# Mutational analysis of a minibinder against a UTRA domain-containing protein

The target was a UTRA domain-containing protein from Hyphomicrobiales, of which the sequence studied may be a single domain.

Target sequence: MTAYRVEELDDETVLASHAVEAMAPVEAARKALGVEATLRGNAAKWIRVVELTDKPPTLLRLVRVQGVVGRRS

Starting minibinder, 72 residues: MSIKDLVAEIIKEAKPTPEIKIVSRDGYNFYVAHLEKNRAMVEVENEDGDFQGFYMATKNDDGTVDVSVIMQ

In silico complex, binder last:
Amino acid sequence: MTAYRVEELDDETVLASHAVEAMAPVEAARKALGVEATLRGNAAKWIRVVELTDKPPTLLRLVRVQGVVGRRS
Amino acid sequence: MSIKDLVAEIIKEAKPTPEIKIVSRDGYNFYVAHLEKNRAMVEVENEDGDFQGFYMATKNDDGTVDVSVIMQ
Repeated sequence: MTAYRVEELDDETVLASHAVEAMAPVEAARKALGVEATLRGNAAKWIRVVELTDKPPTLLRLVRVQGVVGRRS
Repeated sequence: MSIKDLVAEIIKEAKPTPEIKIVSRDGYNFYVAHLEKNRAMVEVENEDGDFQGFYMATKNDDGTVDVSVIMQ
């Protein structure tokens, strides 16, 4: 379990911020926002996942998966 | 060669960068996002663009790479 800050952005504007614990950034996005996320593509609305550590934080850009409701794995 | 084996090979060869790198190999596309110099999250799609999985890869001090499945 790692602490993440999950941010919703429109371009450069942060619309919302959530704190969650998860096993990986894509799971943090699912837990915080209830969405499936992808590294693929670009969009004006996107998700920034920040790993909260004592070191300089790492930032990951994700995009919401379009048209796939309740993707099952 | 399995998708996990391909991810491990790609991460062994990778130069960590802040941008997402796309590697095409063996009929798959691998989207590589480094979380730090020795750790990456990798999304895989086939040639048709179908999701194949998310993987976490960690490069060890001895140069070997451990790969785990996040989802598929």

The target site combined nonpolar residues (Ala24, Pro25, Val26, Leu39 and Leu60) with polar and charged ones, including Thr38, Arg40, Glu51 and Arg71. The binder met it mainly through its β-strands. Each candidate was made from the running best and compared with it. All structures and binding effects were computational estimates and would require experimental confirmation.

## p.Glu43Ile and p.Phe54Tyr

The binder carrying p.Glu43Ile and p.Phe54Tyr was predicted to grip the target far less tightly. Binder Glu43, on strand 3, had hydrogen-bonded to target Thr38 and the Leu39 backbone and formed a salt bridge with Arg40. Binder Phe54, on strand 4, had rested against target Val26 and Leu39. The candidate could not be placed reliably. Isoleucine cannot make those polar bonds, although neither mutation was isolated.

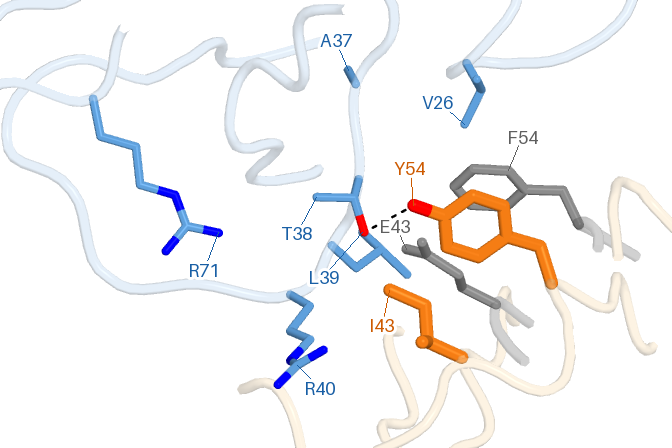
Positions of p.Glu43Ile and p.Phe54Tyr near target Val26, Thr38, Leu39 and Arg40, with old side chains gray, new ones orange and target residues blue. Only one of the repeated predictions is pictured each time, with dashes for its possible hydrogen bonds; some don't hold up in repeat predictions, and the text doesn't count them.

## p.Tyr31Asp and p.Glu43Thr

The pairing of p.Tyr31Asp and p.Glu43Thr was computed to be strongly unfavorable. Binder Tyr31, on strand 2, had lain against target Leu39 and Arg40, but no dependable binding arrangement now emerged. Loss of that nonpolar cover, of the binder's Glu43 carboxylate, or of both may have been responsible.

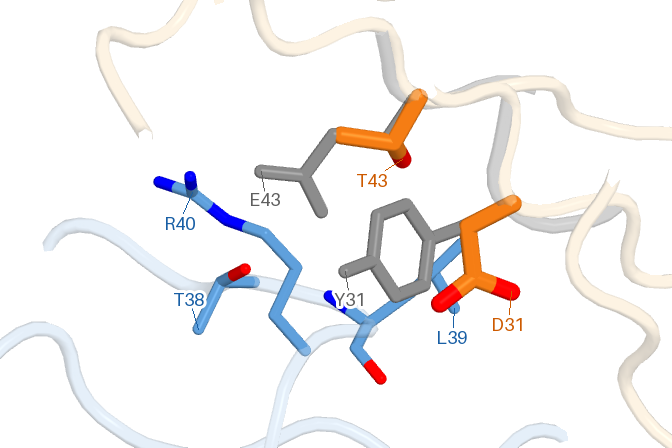
The p.Tyr31Asp and p.Glu43Thr candidate, superimposed on the earlier pose, beside target Thr38, Leu39 and Arg40.

## p.Tyr31Trp

Given p.Tyr31Trp, binding was expected to be essentially unaltered. Tryptophan touched the same target residues as tyrosine, Leu39 and Arg40, suggesting that a larger ring had little to add. The mutation was not kept.

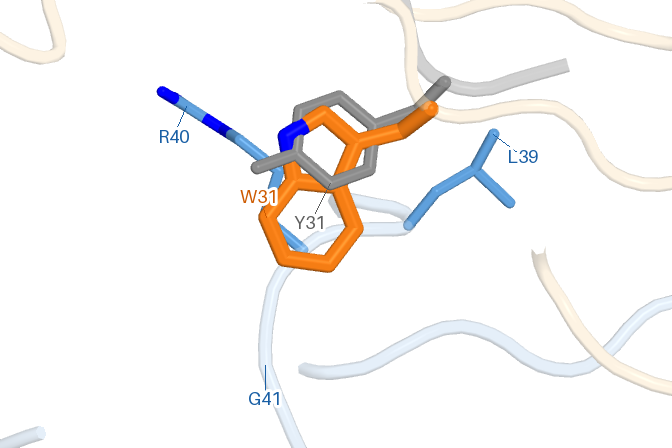
Position of p.Tyr31Trp beside target Leu39, Arg40 and Gly41.

## p.Glu43Asp

In the prediction, p.Glu43Asp rendered the binder far less sticky toward the target. Its placement became uncertain. Aspartate retains the charge but is one methylene shorter, so in this background it may have failed to reach target Thr38, Leu39 and Arg40.

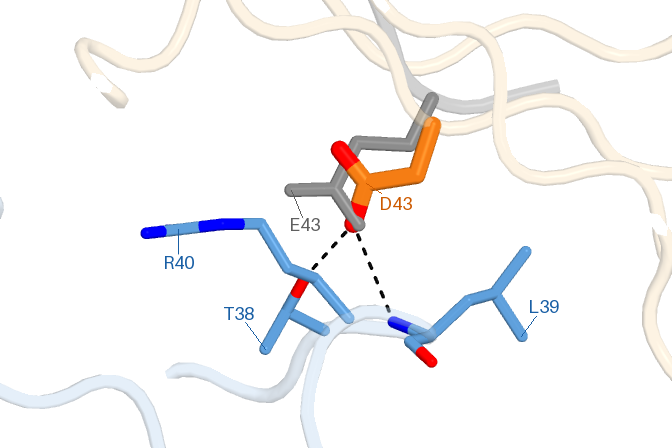
Position of p.Glu43Asp beside target Thr38, Leu39 and Arg40.

## p.Ala33Ser and p.Phe54Tyr

The net result of p.Ala33Ser with p.Phe54Tyr was poorer predicted binding. Binder residue 33, on strand 2, still touched target Leu39, and the new tyrosine still met target Val26 and Leu39. Elsewhere, contacts with target Ala24, Pro25 and Thr58 were lost. Either added hydroxyl could have been costly to bury against nonpolar surface.

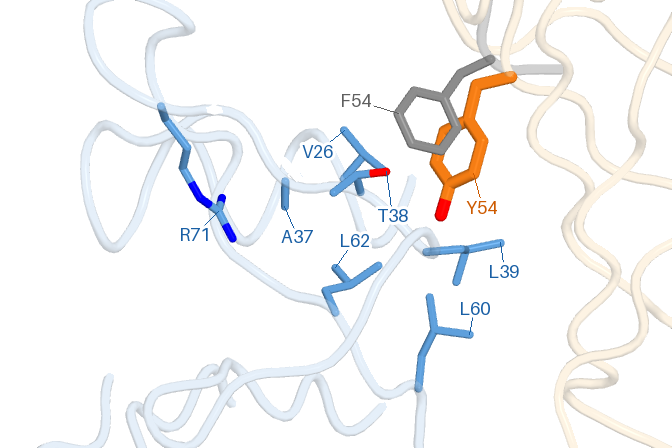
Position of p.Phe54Tyr among target Val26, Leu39, Leu60 and Leu62.

## p.Ala33Lys

The p.Ala33Lys form was predicted to hold the target about as tightly as the running best. Lysine reached target Leu60 as well as Leu39, but binder Tyr31 and Leu35 lost contacts, perhaps offsetting the gain. Alanine was retained.

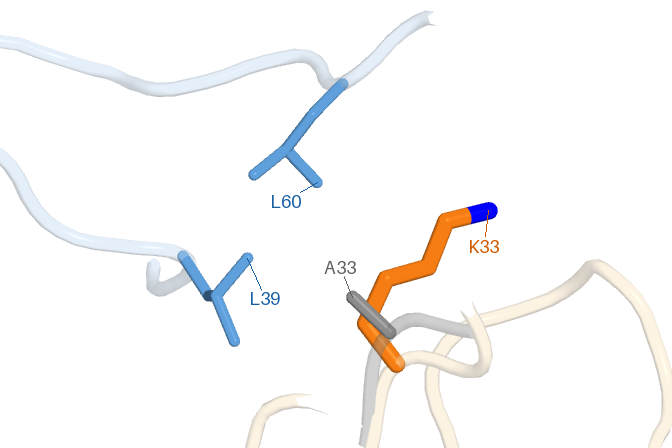
Position of p.Ala33Lys beside target Leu39 and Leu60.

## p.Phe54Leu

The modelled effect of p.Phe54Leu was highly unfavorable. No trustworthy complex was obtained. The smaller, nonaromatic leucine probably could not fill the space that phenylalanine had occupied against target Val26 and Leu39.

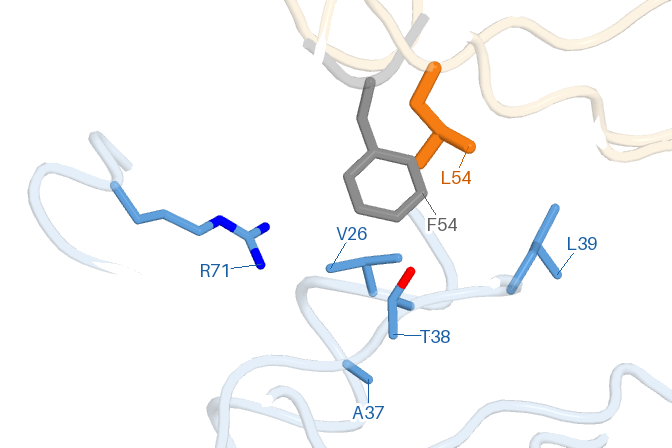
Position of p.Phe54Leu near target Val26, Thr38 and Leu39.

## p.Phe54Trp

With p.Phe54Trp, binding was expected to improve, and this candidate became the running best. The indole kept the contacts with target Val26 and Leu39 and added Thr38 and Leu62, suggesting that it filled the site more completely. Nearby, binder Phe51 gained a backbone hydrogen bond with target Gly70, while elsewhere binder Glu36 formed a salt bridge with target Lys55.

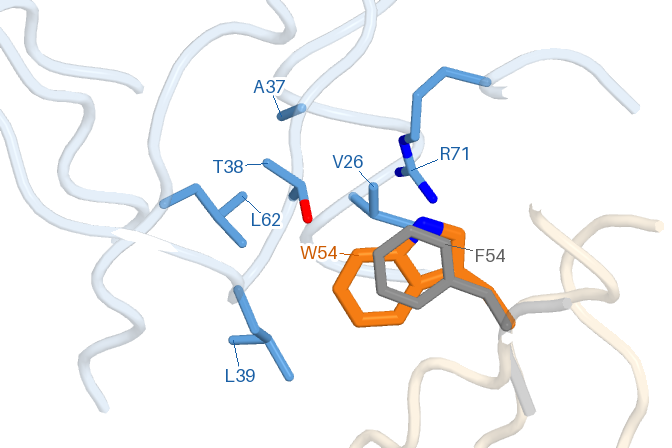
Position of p.Phe54Trp among target Val26, Thr38, Leu39 and Leu62.

## p.Arg39Tyr

As modelled, p.Arg39Tyr made the binder less sticky. Binder Arg39, on strand 3, had formed a salt bridge with target Glu51, whereas tyrosine only grazed target Pro25 and Glu51. The ring apparently offered too little to replace the charge pair.

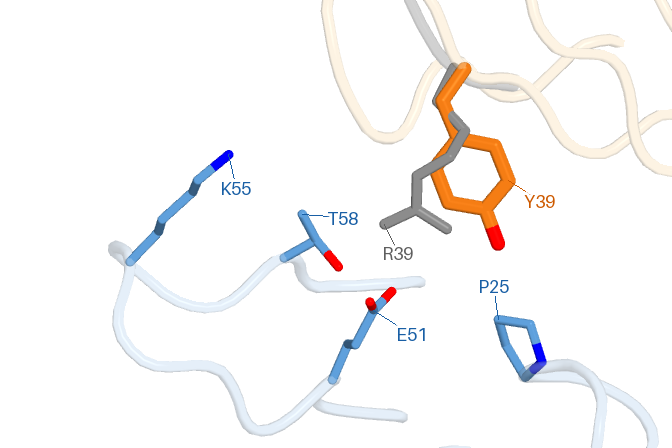
Position of p.Arg39Tyr near target Pro25, Glu51 and Lys55.

## p.Phe51Tyr

Overall, p.Phe51Tyr gave poorer computed binding. This binder loop residue still lay against target Arg71 but lost its backbone hydrogen bond with Gly70. The added hydroxyl may have shifted the loop.

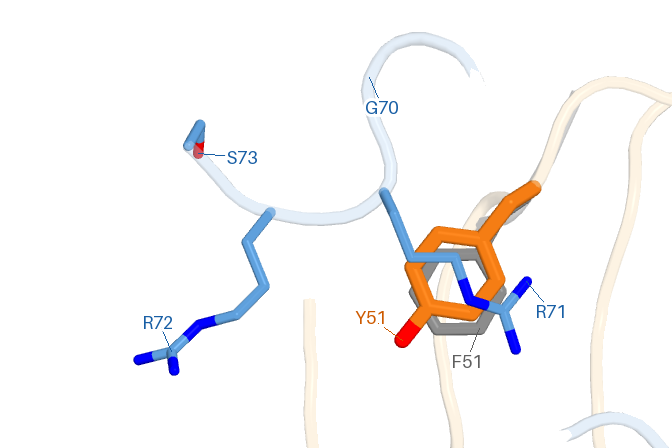
Position of p.Phe51Tyr beside target Gly70 and Arg71.

## p.Phe51Trp

The p.Phe51Trp form was predicted to grip less tightly. Tryptophan likewise kept contact with target Arg71 and lost the bond to Gly70. The loop therefore seemed to accommodate phenylalanine better than either larger, more polar aromatic.

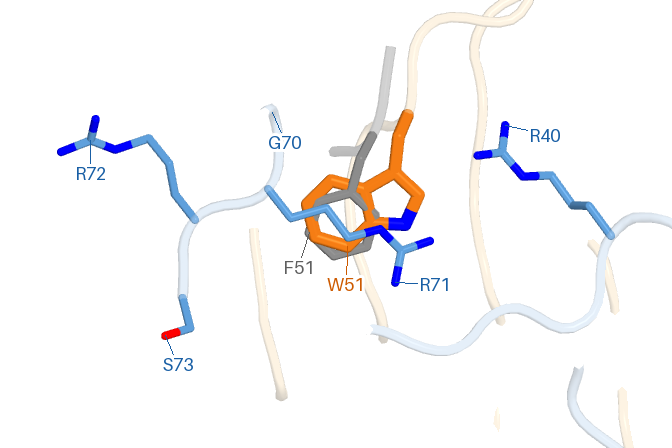
Position of p.Phe51Trp near target Arg40, Gly70 and Arg71.

## p.Glu36Asp and p.Thr58Arg

Together, p.Glu36Asp and p.Thr58Arg were computed to be favorable, and both were carried forward. Binder residue 36, on strand 2, gave up its salt bridge with target Lys55 and merely brushed target Thr58. The binder's own residue 58, on strand 4, had no persistent target contact before or after. The contacts did not explain the gain, and neither mutation could be credited alone. The bond to target Gly70 also disappeared, so it was evidently dispensable.

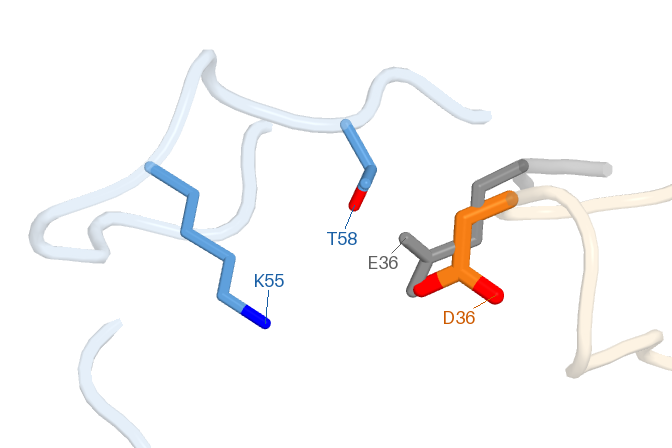
Position of p.Glu36Asp beside target Lys55 and Thr58.

## p.Gln52His

Given p.Gln52His, diminished binding was expected. Neither glutamine nor histidine at this strand 4 position engaged the target consistently. Binder Met71 lost contact with target Glu27, but the cause of the decline remained unclear.

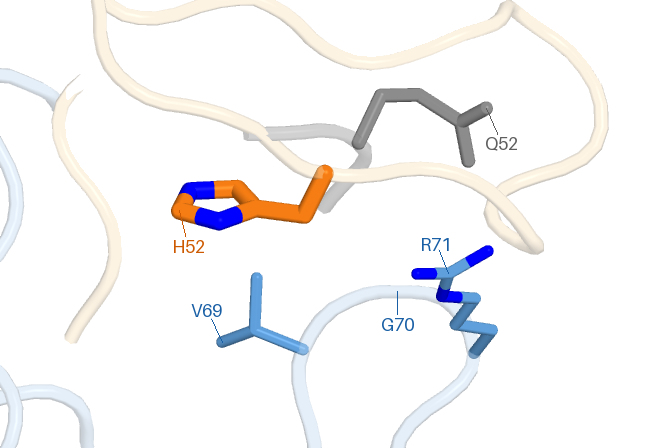
Position of p.Gln52His near target Val69, Gly70 and Arg71.

## p.Leu35Phe

The mutation p.Leu35Phe left the binder much less sticky in the prediction. Binder Leu35, on strand 2, had nestled against target Pro25 and Leu60. Phenylalanine kept the first contact but exchanged the second for target Thr58, to which its backbone also hydrogen-bonded. The rigid ring probably fitted poorly where the branched leucine had sat.

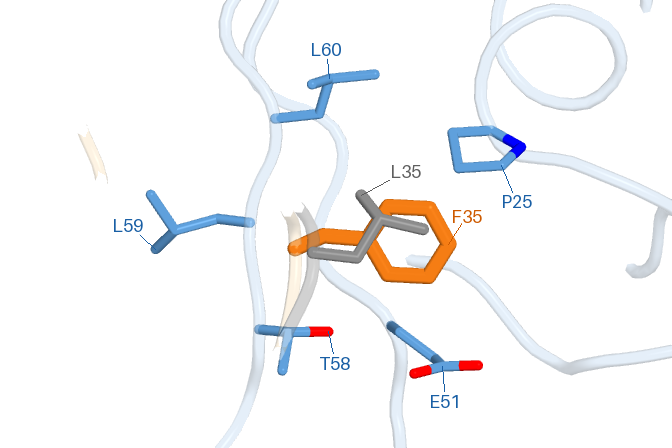
Position of p.Leu35Phe among target Pro25, Thr58 and Leu60.

## p.Tyr31Leu

The outcome of p.Tyr31Leu was improved predicted binding, and it joined the running best. Leucine preserved the contacts with target Leu39 and Arg40, so a ring was unnecessary there. A compact aliphatic side chain may have fitted more easily, although a new backbone hydrogen bond between binder Gln72 and target Ser73 could also have contributed.

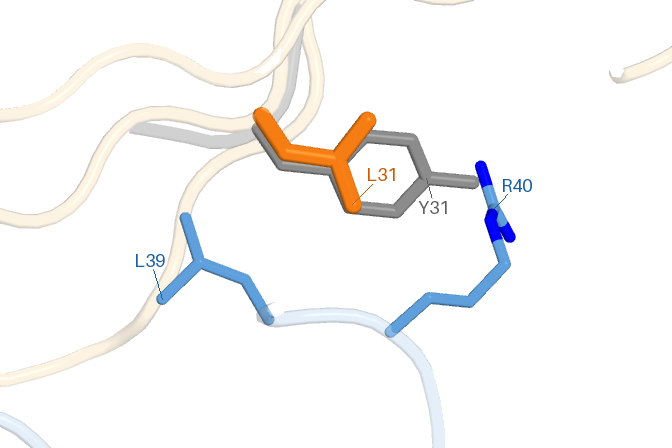
Position of p.Tyr31Leu beside target Leu39 and Arg40.

## p.Glu43Asp in the Leu31 background

The p.Glu43Asp form of this running best was predicted to grip about as tightly, and was not kept. Aspartate preserved the hydrogen bonds to target Thr38 and the Leu39 backbone and added a salt bridge with target Arg71. Binder Trp54 also hydrogen-bonded to the target's Ala37 backbone. Since the same mutation had been very damaging in the starting design, the intervening changes apparently relaxed the need for the longer acid.

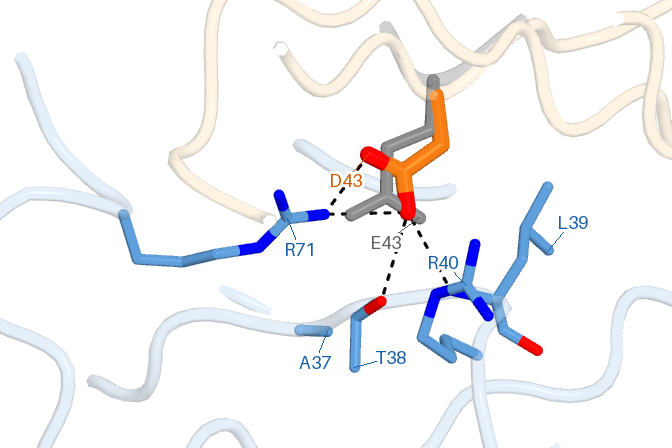
Position of p.Glu43Asp near target Ala37, Thr38, Leu39 and Arg71.

## p.Leu35Lys

The computed effect of p.Leu35Lys was unfavorable. Lysine left target Pro25 and Leu60 and formed salt bridges with target Glu51 and Asp54, while binder Arg39 switched from the first of these acids to the second. The new charge pairs seemingly did not repay the lost hydrophobic packing.

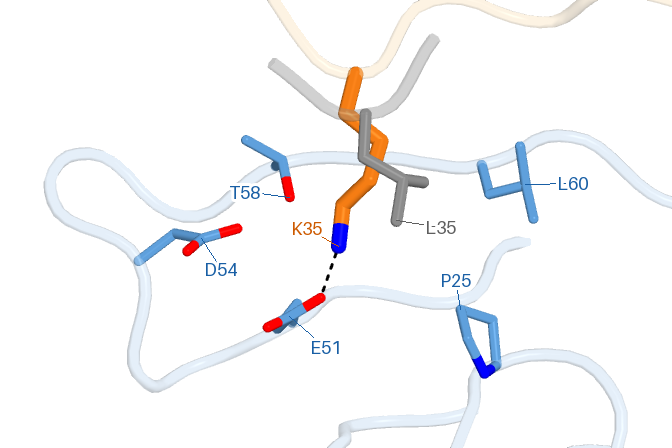
Position of p.Leu35Lys among target Pro25, Glu51, Asp54 and Leu60.

## The design with p.Tyr31Leu, p.Glu36Asp, p.Phe54Trp and p.Thr58Arg

The best design overall carried these four mutations. It was predicted to bind far better than the starting design, with a confidently modelled interface.

Final sequence: MSIKDLVAEIIKEAKPTPEIKIVSRDGYNFLVAHLDKNRAMVEVENEDGDFQGWYMARKNDDGTVDVSVIMQ

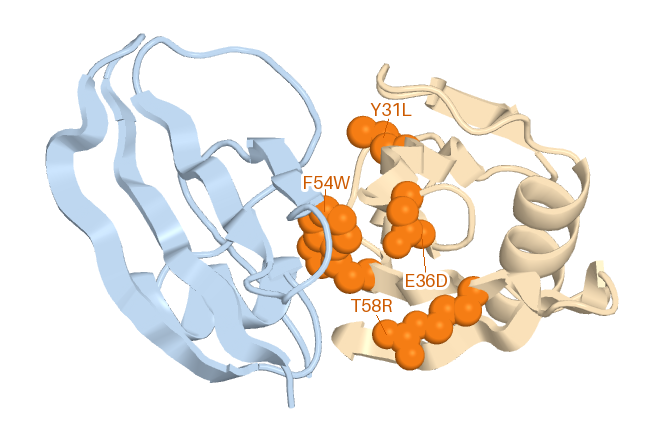
The final complex, with the target pale blue, the binder pale orange and side chains differing from the start as orange spheres.

The predictions favored a closely fitted hydrophobic center: binder Trp54 against target Val26, Thr38, Leu39 and Leu62, binder Leu35 against target Pro25 and Leu60, and binder Leu31 against target Leu39 and Arg40. Binder Met41, Met56, Ile70 and Met71 covered the target around Ala24 to Val26 but were never varied. Polar support came from an acid at binder position 43, bonded to target Thr38 and the Leu39 backbone, with glutamate working in both backgrounds. Binder Arg39 and the unvaried Glu45 paired with target Glu51 and Arg40, respectively.

On the binder, the predictions disfavored leucine at position 54, phenylalanine or lysine at 35, tyrosine at 39, larger aromatics at 51 and histidine at 52. Added bulk or new salt bridges were not enough in themselves, and the favored side chains were generally those that preserved or extended the nonpolar packing.